# Refining an antibody Fv against a halobacterial sulfur transfer protein

The target is a sulfur transfer protein involved in thiamine biosynthesis, from Halobacteria.

Target sequence: MRVTVDVKGETTHEIDLEELGTAGGSGGRSEPTYADLLGAVDLSPHEVSVLVDGRPVPEDQPVDSDEVTVLRLIKGGAA

Starting Fv, numbered sequentially along each chain: VH: QVQLQESGPGLVKPSETLSLTCSVSGASISNGYDIWIRQPAGKGLEWIGRFLVGGKTYYNPSLRSRVTMSVDTSKNQFSLKLTSVTAADTAVYYCARLSVDYDTLEGDYYWGQGTLVTVSS VL: DIQMTQSPATLSASVGDRVSITCRASQSISSFLAWYQQKPGKAPKLLIYKASNLQSGVPSRFSGSGSGSEFTLTISSLQPDDFAIYYCQQHKGYYATFGQGTKVEIK

The predicted pose of the binder on its target:
Amino acid sequence: MRVTVDVKGETTHEIDLEELGTAGGSGGRSEPTYADLLGAVDLSPHEVSVLVDGRPVPEDQPVDSDEVTVLRLIKGGAA
Amino acid sequence: QVQLQESGPGLVKPSETLSLTCSVSGASISNGYDIWIRQPAGKGLEWIGRFLVGGKTYYNPSLRSRVTMSVDTSKNQFSLKLTSVTAADTAVYYCARLSVDYDTLEGDYYWGQGTLVTVSS
Amino acid sequence: DIQMTQSPATLSASVGDRVSITCRASQSISSFLAWYQQKPGKAPKLLIYKASNLQSGVPSRFSGSGSGSEFTLTISSLQPDDFAIYYCQQHKGYYATFGQGTKVEIK
């Protein structure tokens, strides 16, 4: 399955879920997570919120959508 | 504007449970990431854990056996419990949160002011 | 578990000095590192995110560099407001770890 990952205000990526798993060796991943998608675009779950259909999803859950929006901290004040 | 405030008992007896609540105003906590961090007097920051709404909670391995985080969406609060406390658990406790405004699609981290919890007989 | 080692533990410096603080990770964390500043009685304040990006409202005398397992925070010309404790924090994956902190104090 190919997933469109829109990093809001930056860029859009196309990620092939079958290619996220380990290629060779003793196996690959059969259920990539939204955190795996973030890794493919060099992002950390601590820095972003992952949205599907306009709603946040847990990053540790298997990818079940072909369209994903990622919101990163853009210009927060200091906490 | 989003604001966080820690509350709870300032004094806890050894072997008892430390319980803290973070009250959030200016944003709903039904989504997002809830974080607890602590700092013993004169020492460094220690990340306690991250609660992910709808997902798993991730705890610092050194505290995992004693710590629980939870959310009460009806009160717009999230909470920390730390069991079997000792003097080593005396610290300033901070809550923090990544909040997203889903109308504007903007997000930030917000921190509470911190609250001192002393573990003493 | 990813351990973060900060050095030095204490740094004595004068206003106008260039100072640097180093963080080393026990394994590669790519660029998933933040730098925080903390003053007495206050919550930590984010200075640098993603190893090298300056947070909004932070003076340009602060800069971050590094990737993988070694990272540096630099203050190009130390100001009186910069005497504080500085922490790095790794956040690769689901967990985070702070370094032990570096106190920058008046020489």

All structures and outcomes here come from computation, not from experiment.

## Mutant 1: heavy-chain L52V and G54R, light-chain Q55M and Y95T

Heavy-chain L52 rests against target P58 and E59, while heavy-chain G54 grazes target P58 and Q61. Light-chain Q55 hydrogen-bonds to the backbone of target G76, and the backbone of light-chain Y95 bonds to target H46.

This mutant's predicted binding outperforms the starting design, so all four replacements are carried forward.

Light-chain M55 trades the hydrogen bond for nonpolar contact with target I74. Light-chain T95 keeps the backbone bond, which needs no ring. Heavy-chain V52 and R54 make only glancing contact. Heavy-chain Y33, L98 and V100 gain contacts around target L73 and I74, so better hydrophobic burial may contribute, though no replacement can be credited alone.

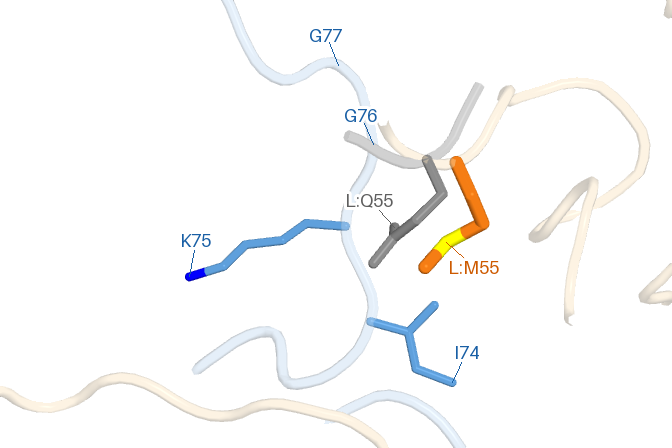
Light-chain Q55M beside target I74 to G77, with the old side chain gray, the new one orange and target residues blue. Throughout, dashed lines are the polar contacts of just the one model drawn; only those that persist from model to model count as bonds in the text.

## Mutant 2: heavy-chain R50Q and L105V, light-chain H91Y

Heavy-chain R50 bonds to the backbone of target P45 and forms a salt bridge with target E59. Heavy-chain L105 touches target K8 and L71. Light-chain H91 lies against target H46 and hydrogen-bonds to target S44 and E47.

There is reason to expect that these replacements make binding much weaker, and the running best stands.

No reliable binding geometry emerges, so new contacts cannot be read. Losing the arginine's charge is one possible cause.

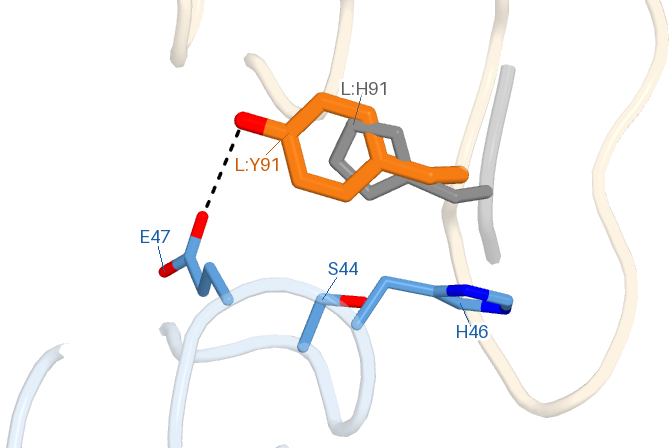
Light-chain H91Y with target S44, H46 and E47.

## Mutant 3: heavy-chain Y33H

In CDR-H1, Y33 hydrogen-bonds to target S49 and the backbone of target V48, and leans on target L73.

After Y33H, the binder is predicted to gain affinity over the running best, and the replacement is kept.

Histidine bonds to the target backbone at both P45 and V48 while still touching L73. Nearby, heavy-chain R50 gains a hydrogen bond to target H46. A compact ring with two nitrogens probably fits this stretch of backbone better than the longer tyrosine.

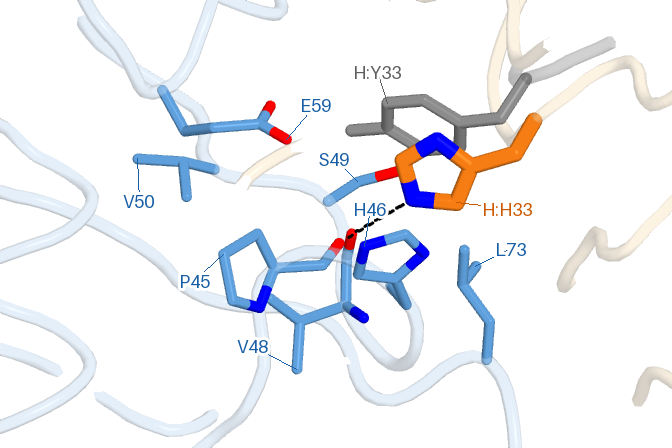
Heavy-chain Y33H with target P45, H46, V48, S49 and L73.

## Mutant 4: heavy-chain L105N

In CDR-H3, L105 lies along target K8, and its backbone bonds to target K75.

L105N within this loop disfavors predicted binding and is dropped.

Asparagine hydrogen-bonds to target K75 but gives up the packing against target K8. Lysine has a long nonpolar stem beneath its charge, which leucine probably covers better than a small amide can.

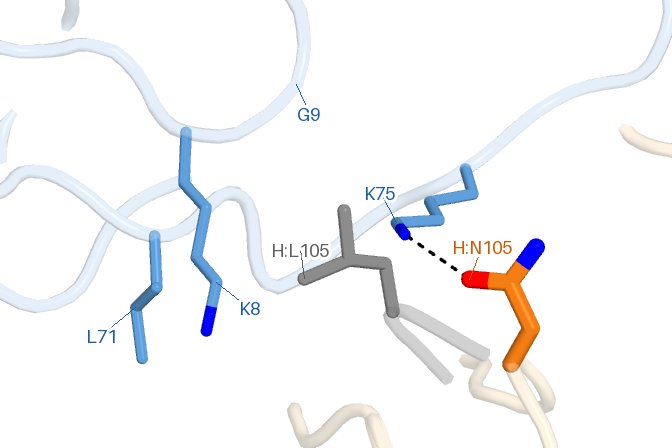
Heavy-chain L105N with target K8, G9, L71 and K75.

## Mutant 5: heavy-chain R50L and L98V, light-chain F32R and T95A

Heavy-chain R50 engages target H46 and E59, and heavy-chain L98 covers target L73 and I74. Light-chain F32 spans target D42 to S44, and the backbone of light-chain T95 bonds to target H46.

The prediction for this set against the target: strongly unfavorable. None of it is kept.

The Fv cannot be placed with confidence. As in mutant 2, heavy-chain R50 is gone, which suggests that it anchors the interface, although neither mutant isolates it.

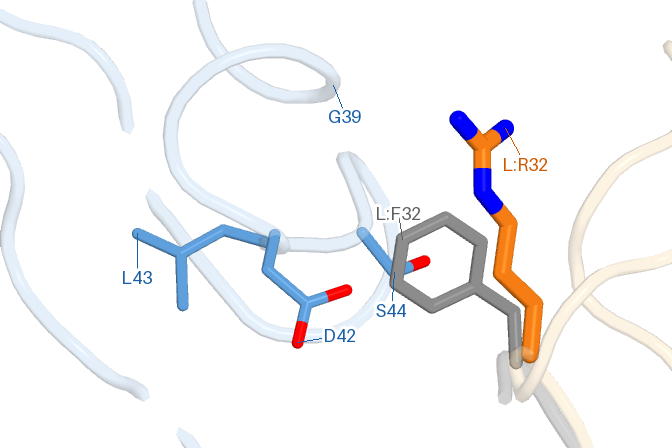
Light-chain F32R, laid onto the earlier design's pose, with target G39, D42, L43 and S44.

## Mutant 6: heavy-chain V100M

Consider V100M, which alters a CDR-H3 valine nestled against target L71 and L73. It tends to worsen modelled binding, so valine stays.

Methionine retains target L71 but loses L73, and a new backbone bond from heavy-chain D108 to target L73 does not compensate. The short, branched valine probably fits both leucines better than a long, flexible chain.

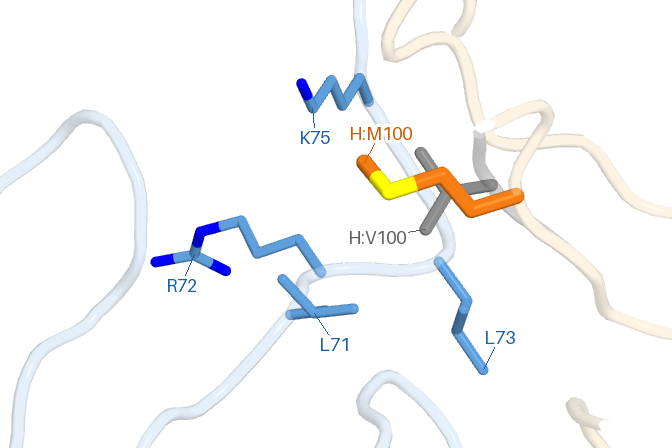
Heavy-chain V100M with target L71, R72, L73 and K75.

## Mutant 7: light-chain Y49D, H91D and Y94R

Light-chain Y49, a framework residue, covers target I74 to G76 and bonds to that glycine's backbone. Light-chain H91 hydrogen-bonds to target S44 and E47. Light-chain Y94 touches target A35, E59 and D60, with a backbone bond to target H46.

This mutant's computed binding underperforms the running best, which is retained.

Both aspartates sit near target E47, where repulsion is likely. Light-chain R94 only brushes target H46, and light-chain T95 loses its backbone bond there. Like charges and lost aromatic surface may both contribute.

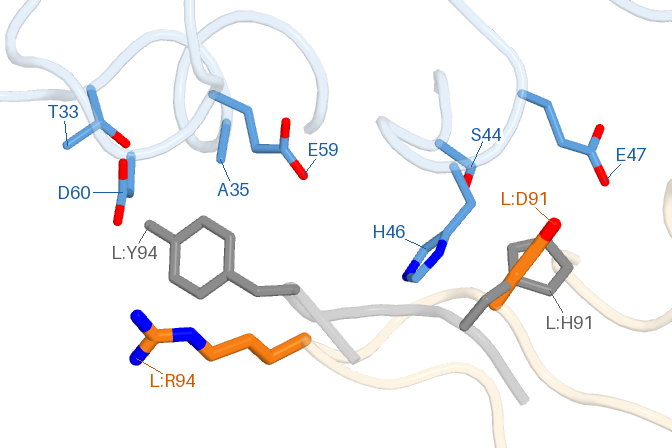
Light-chain H91D and Y94R with target A35, S44, H46, E47, E59 and D60.

## Mutant 8: heavy-chain Y102P, light-chain L54H and H91Y

Heavy-chain Y102 rests on target L51 and L71. Light-chain L54 pairs backbone to backbone with target G77, and light-chain H91 engages target S44, H46 and E47.

There is reason to expect that these replacements make binding stronger, and all three join the running best.

Heavy-chain P102 makes a backbone hydrogen bond to target K8, and light-chain H54 preserves the bond to target G77. Light-chain Y91 keeps histidine's contacts and adds packing against target S44. A stiffer CDR-H3 or the larger ring could explain the gain. H91Y also appears in mutant 2, a reminder that a group's outcome does not judge each member.

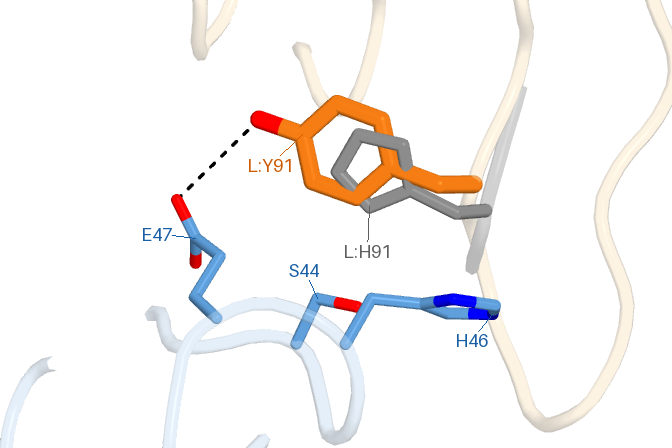
Light-chain H91Y beside target S44, H46 and E47.

## Mutant 9: light-chain F32E, Y91F and G93K

Light-chain F32 covers target D42 to S44, light-chain Y91 hydrogen-bonds to target E47, and the backbone of light-chain G93 bonds to target H46.

After these replacements, the binder is predicted to show a large loss in affinity, so they are discarded.

Light-chain E32 brings negative charge close to target D42 and E47. Light-chain F91, lacking a hydroxyl, loses the bond to target E47, while light-chain K93 keeps its backbone bond. Repulsion and a missing donor probably both suit this acidic patch poorly.

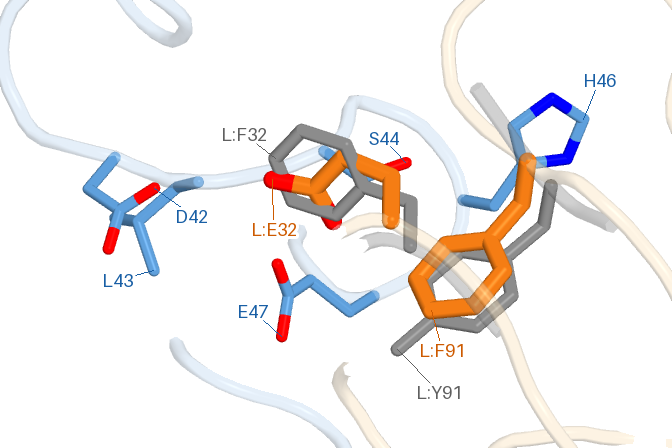
Light-chain F32E and Y91F with target D42, L43, S44, H46 and E47.

## Mutant 10: heavy-chain L105F, light-chain F32L and Y49E

Heavy-chain L105 contacts target K8 and K75. Light-chain F32 lies over target D42 to S44, and light-chain Y49 over target I74 to G76.

This combination within the binding region strongly disfavors predicted binding and is set aside.

Heavy-chain F105 touches target K8 and L71 but lacks the bond to target K75. Light-chain L32 no longer reaches target D42. Light-chain E49 forms a salt bridge with target R72, yet approaches target E47 and abandons the tyrosine's contacts. The ion pair apparently cannot repay these costs.

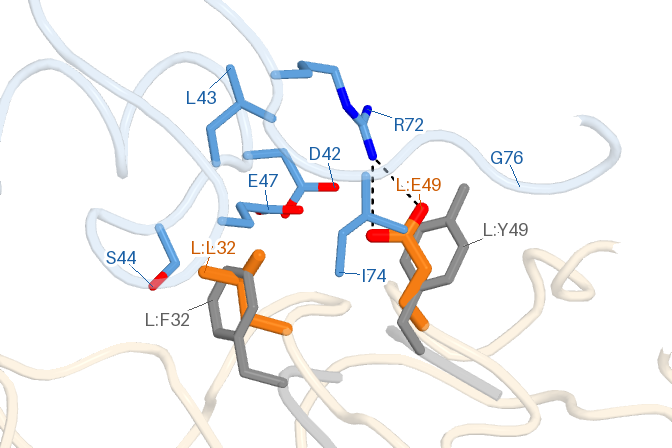
Light-chain Y49E and F32L with target D42, E47, R72, I74 and G76.

## Mutant 11: heavy-chain V52F, V53I and R54G

In CDR-H2, V52 touches target E59, V53 lies along target P56 to P58, and R54 bonds to the backbone of target P56.

The computed effect on binding: strongly unfavorable. The running best is unchanged.

Heavy-chain F52 contacts target V57 and P58, heavy-chain I53 keeps only target P56, and the glycine loses arginine's hydrogen bond. Added bulk may disrupt the loop's fit, but this mutant cannot separate the causes.

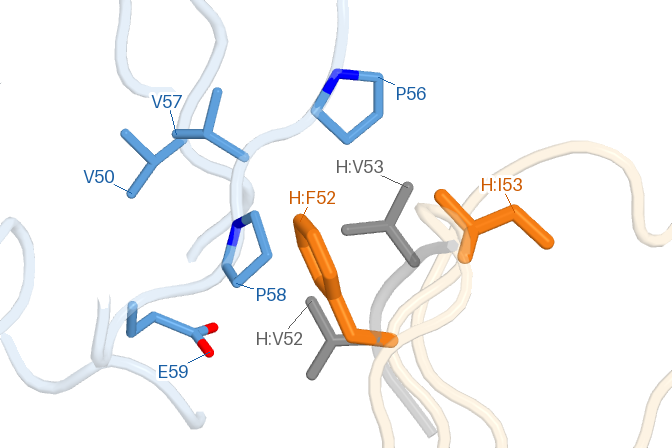
Heavy-chain V52F and V53I with target V50 and P56 to E59.

## Mutant 12: heavy-chain V52F

Consider V52F alone, which replaces the valine beside target E59. It tends to worsen predicted binding sharply and is not kept.

The ring again occupies target V57 and P58, and heavy-chain V53 loses its hold on target P56 to P58. Phenylalanine seems to displace its own neighbor. This replacement could by itself account for a large loss in mutant 11.

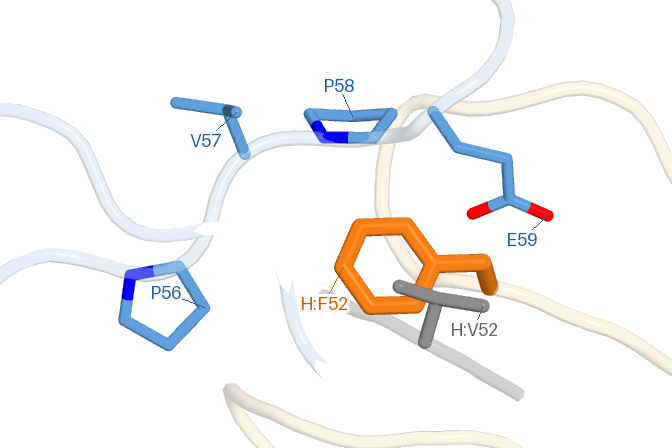
Heavy-chain V52F with target P56, V57, P58 and E59.

## Mutant 13: heavy-chain L105G, light-chain F32Y and H54L

Heavy-chain L105 contacts target K8 and K75, light-chain F32 covers target D42 to S44, and light-chain H54 shares a backbone bond with target G77.

This mutant's modelled binding underperforms the running best, so it is dropped.

Light-chain Y32 hydrogen-bonds to target D42, and light-chain L54 keeps the backbone bond. Heavy-chain G105 has no lasting contact. Removing that leucine is a plausible cause, in line with mutant 4, though it is not isolated here.

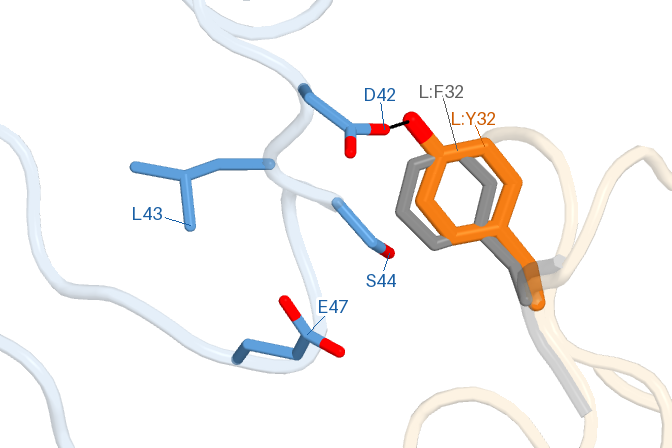
Light-chain F32Y with target D42, L43, S44 and E47.

## Mutant 14: heavy-chain H33V and D103W, light-chain F32M and M55E

Heavy-chain H33 bonds to the target backbone at P45 and V48, and heavy-chain D103 grazes target K8. Light-chain F32 covers target D42 to S44, while light-chain M55 now only skims target I74 to G77.

There is reason to expect that these replacements make binding far weaker, and none is retained.

The binder shifts on the target. Heavy-chain V33 cannot supply histidine's hydrogen bonds, heavy-chain W103 finds no stable partner, and light-chain M32 loses target D42. Light-chain E55 gains a bond to the backbone of target G76. The missing histidine may matter, but the shift blurs individual effects.

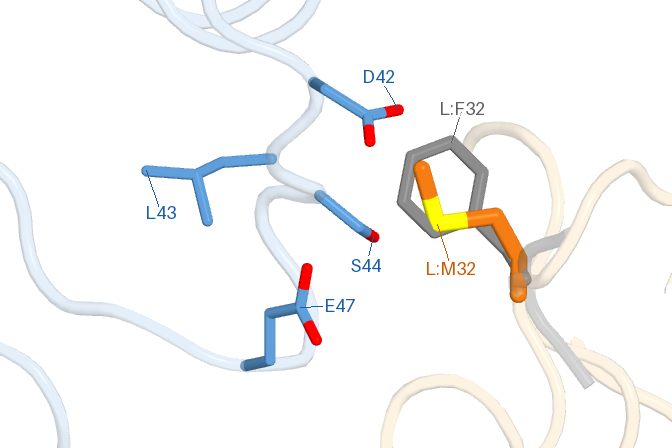
Light-chain F32M with target D42, L43, S44 and E47.

## Mutant 15: heavy-chain S99I

In CDR-H3, S99 makes only faint contact with target L73.

After S99I, the binder is predicted to show a large loss in affinity relative to the running best, so serine stays.

Isoleucine makes no consistent target contact, so its own contacts do not explain the result. Elsewhere, hydrogen bonds vanish from heavy-chain H33 to target P45, heavy-chain P102 to target K8, and light-chain Y91 to target E47. The bulkier residue may distort the loop and its neighbors.

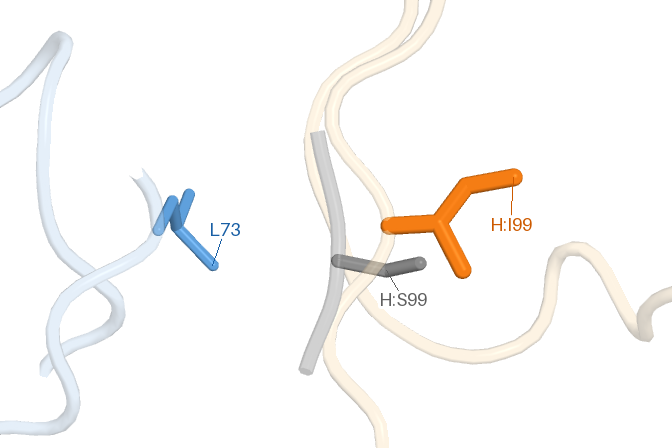
Heavy-chain S99I with target L73.

## The final design and the target's preferences

The overall best is mutant 8. It carries heavy-chain Y33H, L52V, G54R and Y102P with light-chain L54H, Q55M, H91Y and Y95T. Its predicted binding is far better than that of the start, and its modelled interface is moderately confident.

Final sequences: VH: QVQLQESGPGLVKPSETLSLTCSVSGASISNGHDIWIRQPAGKGLEWIGRFVVRGKTYYNPSLRSRVTMSVDTSKNQFSLKLTSVTAADTAVYYCARLSVDPDTLEGDYYWGQGTLVTVSS VL: DIQMTQSPATLSASVGDRVSITCRASQSISSFLAWYQQKPGKAPKLLIYKASNHMSGVPSRFSGSGSGSEFTLTISSLQPDDFAIYYCQQYKGYTATFGQGTKVEIK

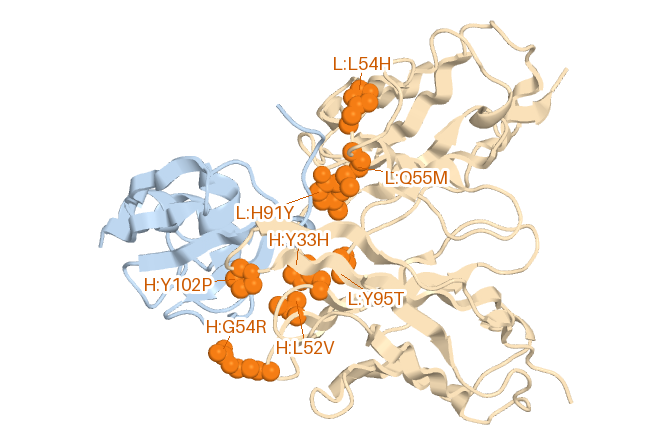
The whole final complex, with the target pale blue, the binder pale orange and side chains that differ from the start as orange spheres.

On the heavy chain, the predictions favor histidine at 33 to bond with the target backbone and, less certainly, arginine at 50 to engage target H46 and E59. They favor compact valines at heavy-chain 52 and 53 along target P56 to E59. Heavy-chain L98 and V100 supply aliphatic cover for target L71, L73 and I74, as heavy-chain L105 does for target K8.

On the light chain, where all the evidence comes from grouped replacements, the predictions favor aromatic rings at 32, 49, 91 and 94, with a hydrogen-bond donor at 91 for target E47. The backbone of light-chain 93 to 95 holds target H46.

The predictions argue against acidic side chains near target D42 and E47. On the heavy chain, they also disfavor a bulky ring at 52, a larger branched residue at 99, a long flexible one at 100, and a polar or very small one at 105.